# Design review: a minibinder against an archaeal thioredoxin

The starting design is a 65-residue minibinder that lays a strand and a helix against thioredoxin from a Thermoprotei archaeon. Every structure and every verdict on binding here comes from prediction, not measurement.

Target sequence: MKLLESHSDLRMFIKNNEIALIAFLDMNKANDRYFHDVLTVLERRAGYMISFAFVDIGKDSDSQALLPQGRVTPLVRLYVRGVKTFEQEGCFGEFLSDLAALKQGIKDVLKSRGYKTLF

Starting design: SSSGEVIDVVVRGVDESGESRARFHLRKDESGEIEVDAEIKAKNRRELLKYLRYLELLVEIVARR

The predicted pose of the binder on its target:
């Protein structure tokens, strides 16, 4: 999963990918490392159509500033042609439940926009 | 289990008909009592049932801890 390190990286990733998933994570926290693993499994299944990237807000102060104001990690956003169409703040805390919830939420949004989802 | 647990999840999805949103706050205190606070604004029955299933999963998770 690609690491993004600046506002420019974020803007370019959203612009350059038809379907983009961006996760904001603090990799110093066990819960966020766990959620990174959930997203890695999702990427293996959905990466044929969704481009995955993350921001590690625990890396340095510049990266911490990339977290949207007032939000907490883990935070996931899905962009379709540059428009935010799905967002989840927090996680369920159980691997199969988290994977199923993300798949269902993301597939619902993509199907409503005419995409065929095979994950 | 070891400690009191809090799960706080906010989910949003946007389609042509608008936005569906759910917030779940679940808390298990030291006595084992579970408090559930859920707010769901769904555009249709299918979205509502999806978020009710999310809540069911969250209740099972917090109750096991």
């Amino acid at each position: 999963m690609k690491l993004l390190e600046s506002h420019s990286d974020l803007r370019m990733f959203i612009k350059n990918n038809e379907i983009a998933l961006i996760a904001f994570l603090d990799m110093n926290k066990a819960n966020d490392r766990y959620f990174h693993d959930v997203l890695t499994v999702l990427e293996r299944r959905a990466g044929y159509m969704i481009s995955f990237a993350f921001v590690d807000i625990g890396k340095d102060s510049d990266s911490q500033a990339l977290l949207p104001q007032g939000r907490v990690t883990p935070l996931v956003r899905l962009y379709v042609r540059g428009v935010k169409t799905f967002e989840q703040e927090g996680c369920f805390g159980e691997f199969l439940s988290d994977l199923a919830a993300l798949k269902q939420g993301i597939k619902d949004v993509l199907k409503s926009r005419g995409y065929k989802t095979l994950f | 289990s070891s400690s009191g647990e809090v799960i706080d999840v906010v989910v949003r999805g946007v389609d042509e008909s608008g936005e569906s949103r759910a917030r779940f706050h679940l808390r298990k205190d030291e006595s084992g009592e579970i408090e559930v606070d859920a707010e769901i604004k769904a555009k249709n029955r299918r979205e509502l049932l999806k978020y009710l299933r999310y809540l069911e999963l969250l209740v099972e998770i917090v109750a096991r801890r």

Binder V10, R12 and V14 pair through backbone hydrogen bonds with target E89, E87 and T85. On the binder helix, Y54, L57, L58 and I61 gather around target F92, while R46 and K50 form salt bridges with target D108, and R64 with target E94.

Throughout, residues numbered up to 65 are the binder's, and higher numbers are the target's. Each mutant is compared with its parent sequence, the best design so far, which is replaced only on a predicted improvement.

## V14->K and R65->Q

V14 pairs with T85, and R65 hydrogen-bonds to the G93 backbone. With both mutations present, predicted binding appears unaffected. K14 keeps the pairing and adds a backbone hydrogen bond to R113, while Q65 lets go of the target. The changes may offset each other, or both may matter little.

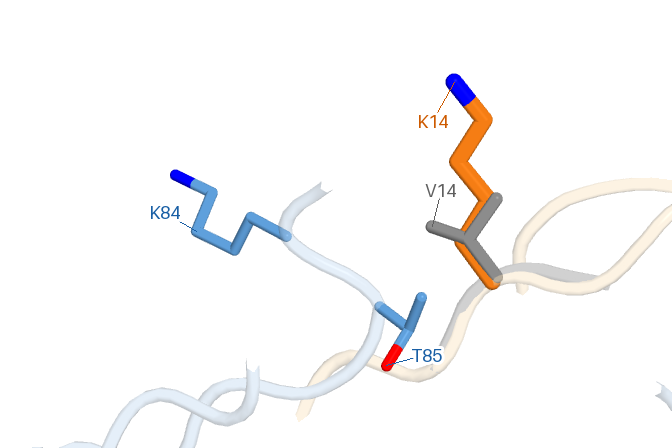
V14->K beside target K84 and T85, with the old side chain gray, the new one orange and target residues blue. Only one of the repeated predictions is pictured each time, with dashes for its possible hydrogen bonds; only those that persist from model to model count as bonds in the text.

## D8->Y, R46->F, L57->R and R64->E

D8 grazes E89 and G90, L57 rests on F92, and the arginines pair with D108 and E94. Taken as a whole, this mutant may well bind far less tightly than the parent sequence in the model. The pose shifts: Y8 takes over the pairing with E89 from V10, R57 lies against Q104, and F46 and E64 make no lasting contact. Disturbed strand pairing and lost salt bridges plausibly share the blame.

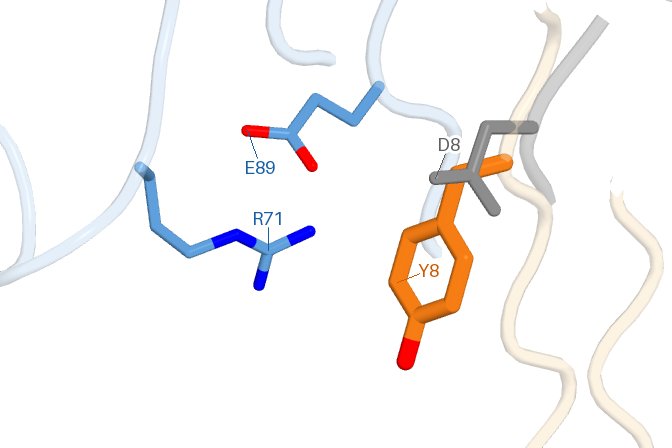
D8->Y near target R71 and E89, with the old binder laid onto the new pose.

## G13->V and K50->L

G13 only brushes T85, F86 and V109, while K50 touches Q104 and pairs with D108. Seemingly, the mutant's predicted affinity is higher than that of the parent sequence. V13 meets V109, and L50 lies across Q104, G105 and D108. Added nonpolar packing probably outweighs the lost salt bridge, though neither mutation can be credited alone. Both are carried forward.

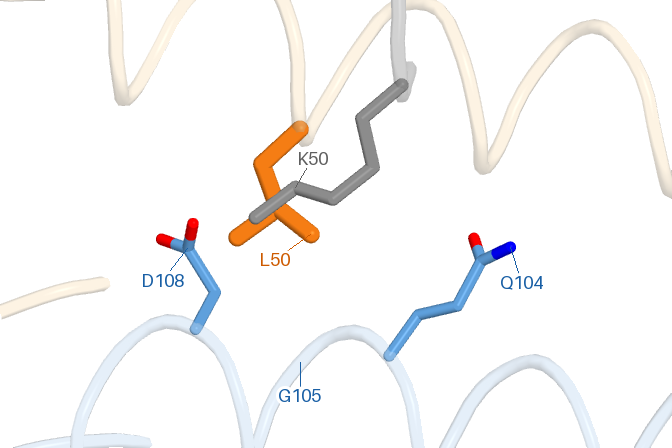
K50->L with target Q104, G105 and D108.

## L58->Y and R64->K

L58 sits against F92, and R64 bonds to E94 and S97. In the presence of these mutations, modelled binding appears diminished. Y58 reaches A101 as well as F92, but K64 disengages and V13 leaves V109. The larger ring may change how the helix seats.

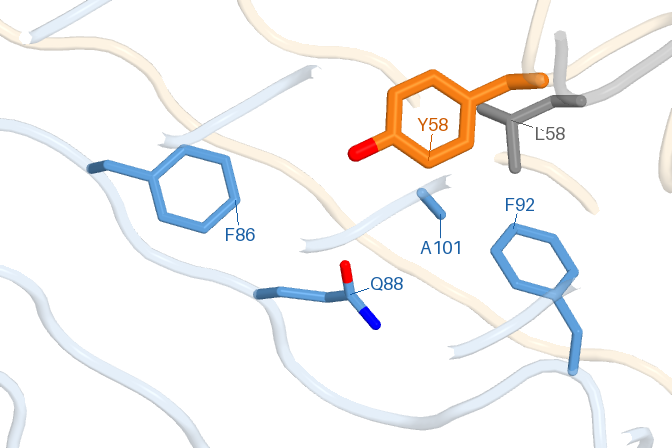
L58->Y among target F86, Q88, F92 and A101, with the old binder superposed on the new pose.

## D8->E, R12->E, Y54->L and L57->R

D8 is peripheral, and R12 forms salt bridges with E87 and E89. Y54 and L57 both touch F92 and A101, with Y54 also hydrogen-bonding to Q88. This combination may well bind as tightly as the parent sequence, by prediction. E8 stays peripheral, E12 keeps its backbone pairing despite the like charge of E87, and L54 and R57 turn to Q104. L58 and I61 now reach A101, perhaps compensating.

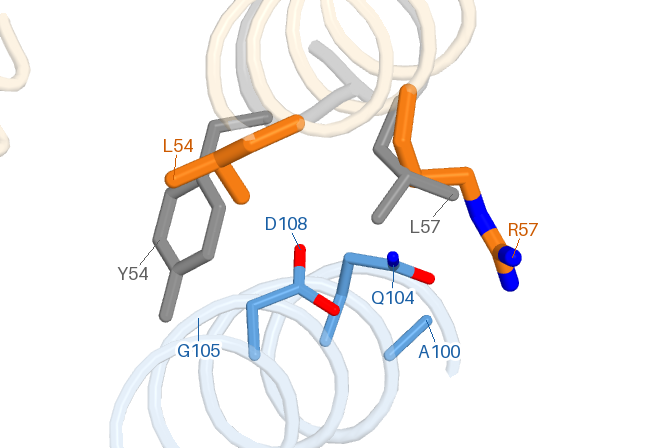
Y54->L and L57->R near target A100, Q104, G105 and D108, with the old binder overlaid on the new pose.

## V11->R and R46->Y

V11 touches F86, while R46 contacts D108 and S112. The computed affinity seems the same as that of the parent sequence. R11 stays on F86 and hydrogen-bonds to Q88 and the A101 backbone, and Y46 hydrogen-bonds to D108. These gains may be cancelled by V14 losing its packing against K84 and T85.

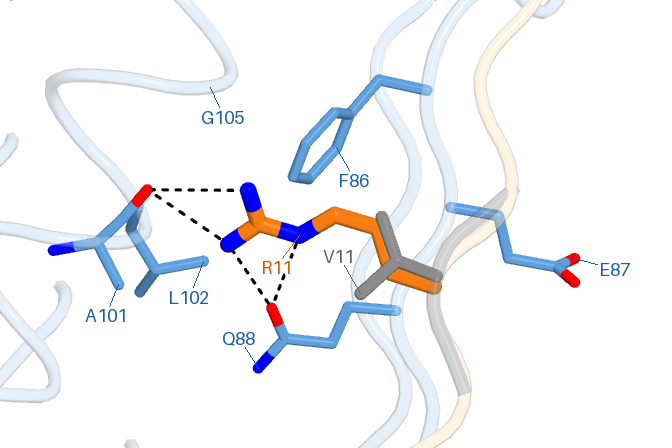
V11->R with target F86, E87, Q88, A101, L102 and G105.

## R53->H and Y54->Q

R53 leans on Q104, and Y54 engages Q88, F92 and A101. With these mutations, predicted binding appears unchanged. H53 keeps Q104, whereas Q54 only skims F86, G105 and D108. The tyrosine's hydrogen bonds seem dispensable, although a new salt bridge from E16 to R113 could mask a cost.

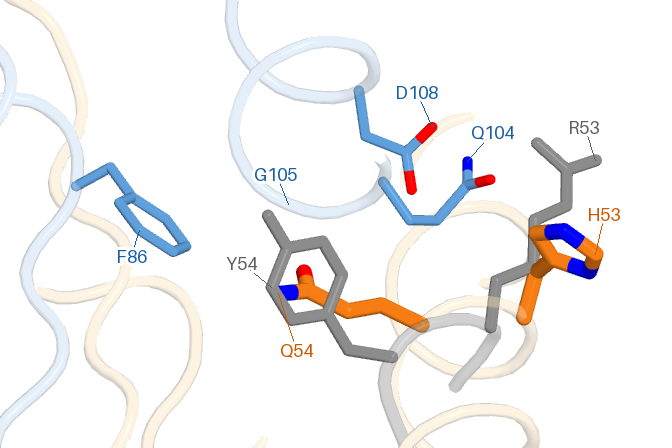
Y54->Q and R53->H near target F86, Q104, G105 and D108, with the old binder laid onto the new pose.

## V13->H and L50->Y

V13 meets V109, and L50 covers Q104, G105 and D108. Taken together, the mutations may well leave modelled binding far weaker than in the parent sequence. H13 touches F86 and V109, Y50 keeps Q104 and G105, and Y54 loses its bond to the A101 backbone. Rings may be too bulky this close to the target helix, but the modest contact changes do not explain so large a drop.

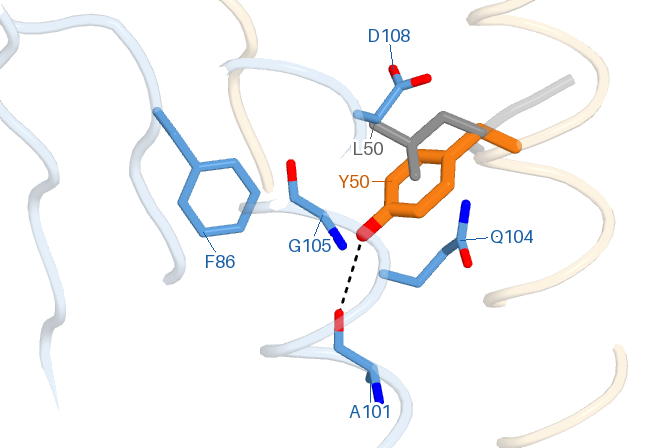
L50->Y with target F86, A101, Q104, G105 and D108.

## V11->K, R46->K, L57->N and R64->M

V11 touches F86, L57 nestles among F92, A100 and A101, and the arginines pair with D108 and E94. Predicted affinity is seemingly far lower than that of the parent sequence. K11 bonds much as R11 did, but K46 and M64 disengage, N57 moves to Q104, and L50 leaves Q104 and G105. Loss of nonpolar packing along the helix is a likely contributor.

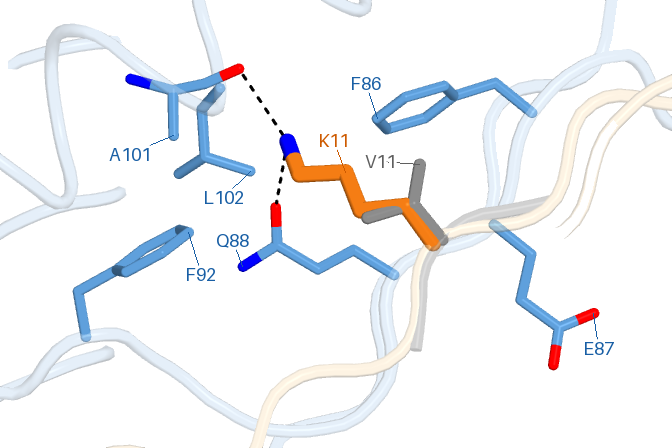
V11->K among target F86, E87, Q88, F92, A101 and L102.

## D8->S, R46->V, L57->P and R64->Y

D8 lies at the margin, L57 covers F92, A100 and A101, and R46 and R64 supply salt bridges. In the presence of this set, computed binding appears reduced. S8 remains marginal, V46 and Y64 find no stable partner, and P57 scarcely reaches Q104. Proline lacks a backbone NH and may also distort the helix.

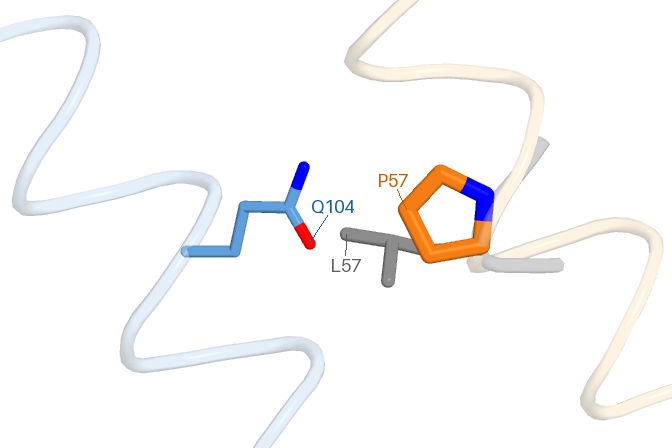
L57->P near target Q104, with the old binder superposed on the new pose.

## V11->Y, R46->L, Y54->L and L58->S

V11 contacts F86, R46 pairs with D108, and Y54 and L58 rest on F92. The mutant may well match the parent sequence in predicted binding. Y11 lies against F86 and hydrogen-bonds to Q88, L54 retains A101, S58 hardly reaches F92, and L46 is free. The larger Y11 may make up for smaller helix residues, while R53 takes over the D108 salt bridge.

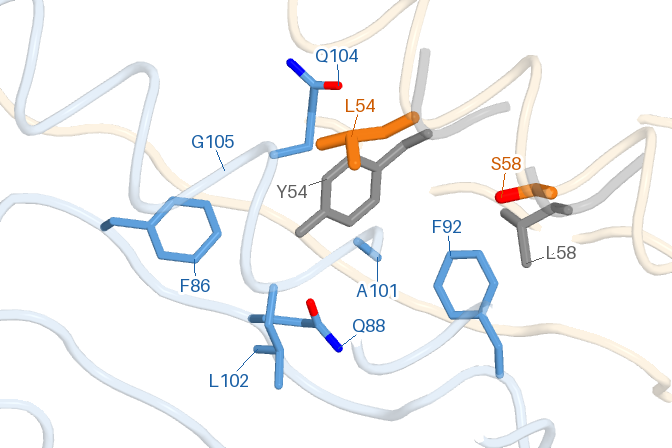
Y54->L and L58->S with target F86, Q88, F92, A101, L102, Q104 and G105.

## V14->I, E47->N, Y54->F and L57->I

V14 lies against K84 and T85, E47 has no regular partner, and Y54 and L57 share F92 and A101. Seemingly, modelled affinity is higher than that of the parent sequence. I14 preserves the valine's contacts, and N47 stays free. F54 holds F92 and A101 without the tyrosine's hydrogen bonds, and I57 touches F92 and S97. A better nonpolar fit is plausible, but no single mutation is isolated. All four are carried forward.

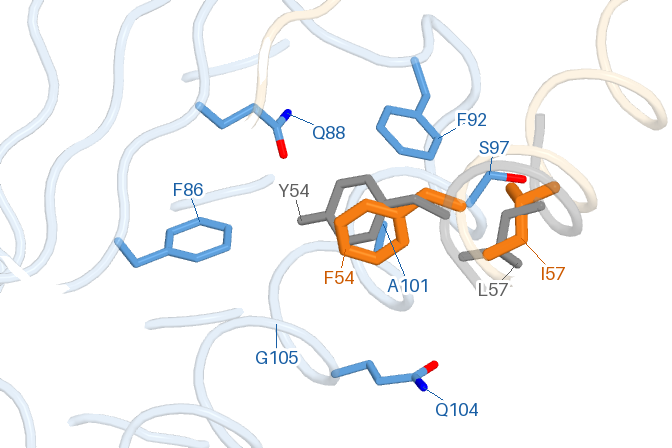
Y54->F and L57->I with target F86, Q88, F92, S97, A101, Q104 and G105.

## V11->M, R12->G, R46->E and L58->M

V11 touches F86 and Q88, R12 pairs with E87 and E89, R46 now only grazes D108 and S112, and L58 meets F92. With these mutations, predicted binding appears diminished. M11 trades F86 for F92, M58 keeps F92, and E46 is unengaged. G12 retains the backbone pairing, but it gives up the salt bridges and may make the strand too flexible.

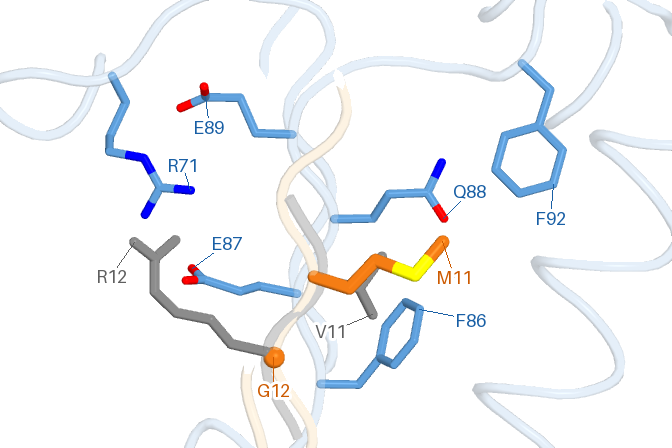
R12->G and V11->M beside target R71, F86, E87, Q88, E89 and F92.

## R12->Y and I14->V

R12 bridges to E87 and E89, and I14 covers K84 and T85. This mutant may well bind less tightly than the parent sequence, as modelled. Backbone pairing survives, but Y12 cannot form salt bridges and V14 loses K84. L50 also leaves Q104 and G105, and F54 leaves F92, suggesting that strand mutations can loosen the helix.

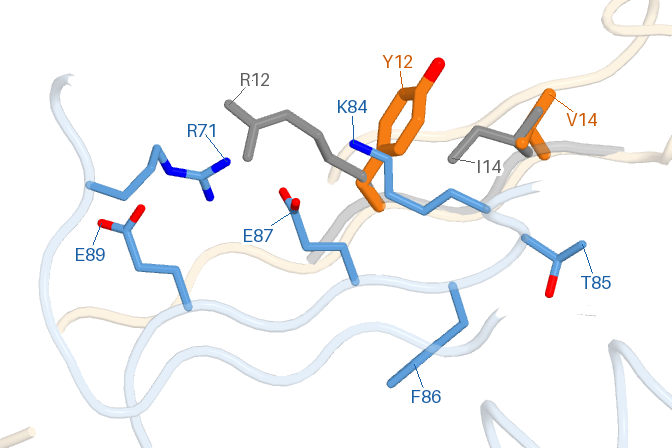
I14->V and R12->Y with target R71, K84, T85, F86, E87 and E89.

## F24->L and L58->A

F24, on the binder's second strand, has no sustained target contact, while L58 touches F92. Computed affinity seems level with that of the parent sequence. L24 is likewise unengaged, and A58 still reaches F92, so a small side chain apparently suffices at 58.

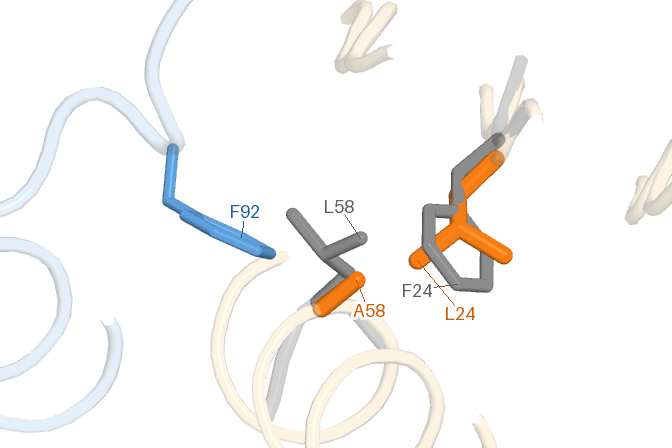
L58->A and F24->L with target F92.

## R46->K, F54->M, L58->V and R64->K

R46 skims D108 and S112, F54 and L58 contact F92, and R64 pairs with E94. In the presence of these mutations, predicted binding appears unaffected. M54 and K64 make only glancing contacts, V58 keeps F92, and K46 forms a salt bridge with D108. I7 and F24 also reach F92, perhaps standing in for the lost ring.

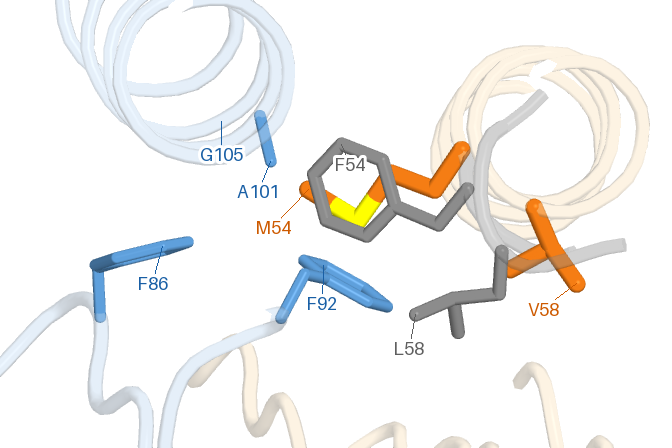
F54->M and L58->V near target F86, F92, A101 and G105.

## I14->L, L50->N, L58->F and I61->V

I14 covers K84 and T85, L50 covers Q104 and G105, and L58 and I61 meet F92, with I61 also on E94 and S97. As a set, the mutations may well make modelled binding much weaker than in the parent sequence. L14 keeps its contacts and F58 adds A101, but N50 detaches, V61 loses E94, and F54 and I57 leave F92. A polar residue at 50 and extra bulk at 58 could both unseat the helix.

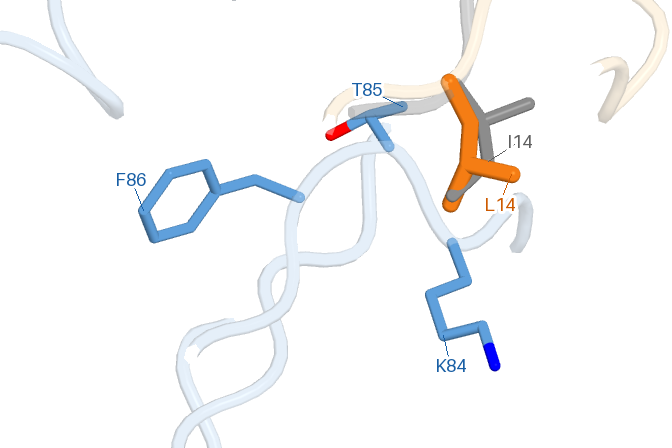
I14->L beside target K84, T85 and F86.

## I14->Y and R64->S

I14 engages K84, T85 and R113, and R64 pairs with E94. Seemingly, predicted affinity equals that of the parent sequence. Y14 reproduces the isoleucine's contacts, while S64 loses hold of the target. The E94 salt bridge therefore looks expendable, at least alongside Y14.

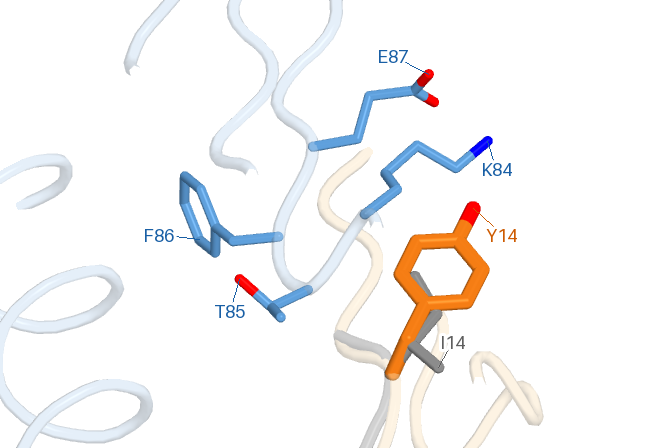
I14->Y with target K84, T85, F86 and E87.

## V10->S and L50->F

V10 pairs with E89, and L50 rests on Q104 and G105. With both mutations present, computed binding appears greatly diminished. S10 keeps the pairing, F50 exchanges Q104 for D108, and I57 loses S97. The ring may fit poorly, as suspected for Y50, though serine's weaker preference for strands could contribute.

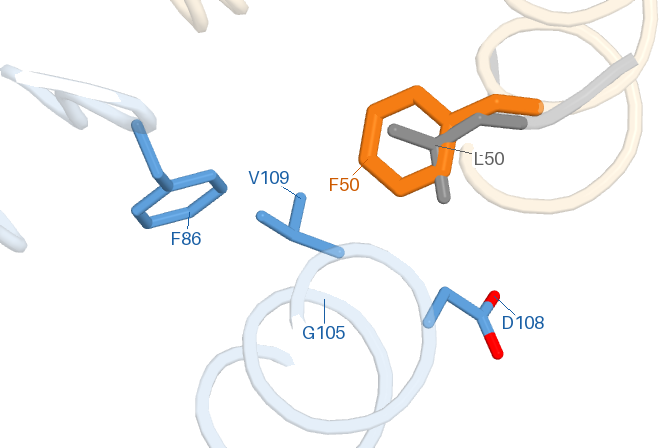
L50->F near target F86, G105, D108 and V109, with the old binder overlaid on the new pose.

## G13->V, V14->I, E47->N, K50->L, Y54->F and L57->I together

The best design carries these six mutations. It is predicted to bind far better than the starting design, and its interface is modelled with confidence.

Final sequence: SSSGEVIDVVVRVIDESGESRARFHLRKDESGEIEVDAEIKAKNRRNLLLYLRFLEILVEIVARR

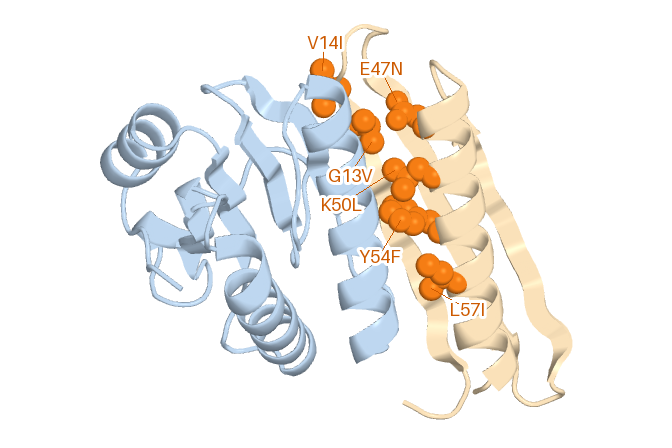
The final complex, with the target pale blue, the binder pale orange and side chains that differ from the start as orange spheres.

The predictions favor a binder strand whose positions 10, 12 and 14 pair with target E89, E87 and T85. Valines at 9, 11 and 13 cover the surface around F86, Q88 and F92, and position 14 accepts varied side chains. Arginine at 12 complements E87 and E89. Glycine and tyrosine there occur in poorer mutants, although glutamate is tolerated in one combination.

On the helix, they favor leucine at 50 against Q104 and G105, and nonpolar residues around F92: phenylalanine at 54, isoleucine at 57 and 61, and leucine or something smaller at 58. Position 54 is fairly forgiving, and the salt bridges from 46 and 64 each seem optional, though every mutant replacing both arginines with loss of both bridges fares worse.

The clearest things to avoid are aromatic residues or asparagine at 50, followed by rings at 58 and proline or asparagine at 57. Each of these appears only alongside other mutations, so their individual costs remain inferences.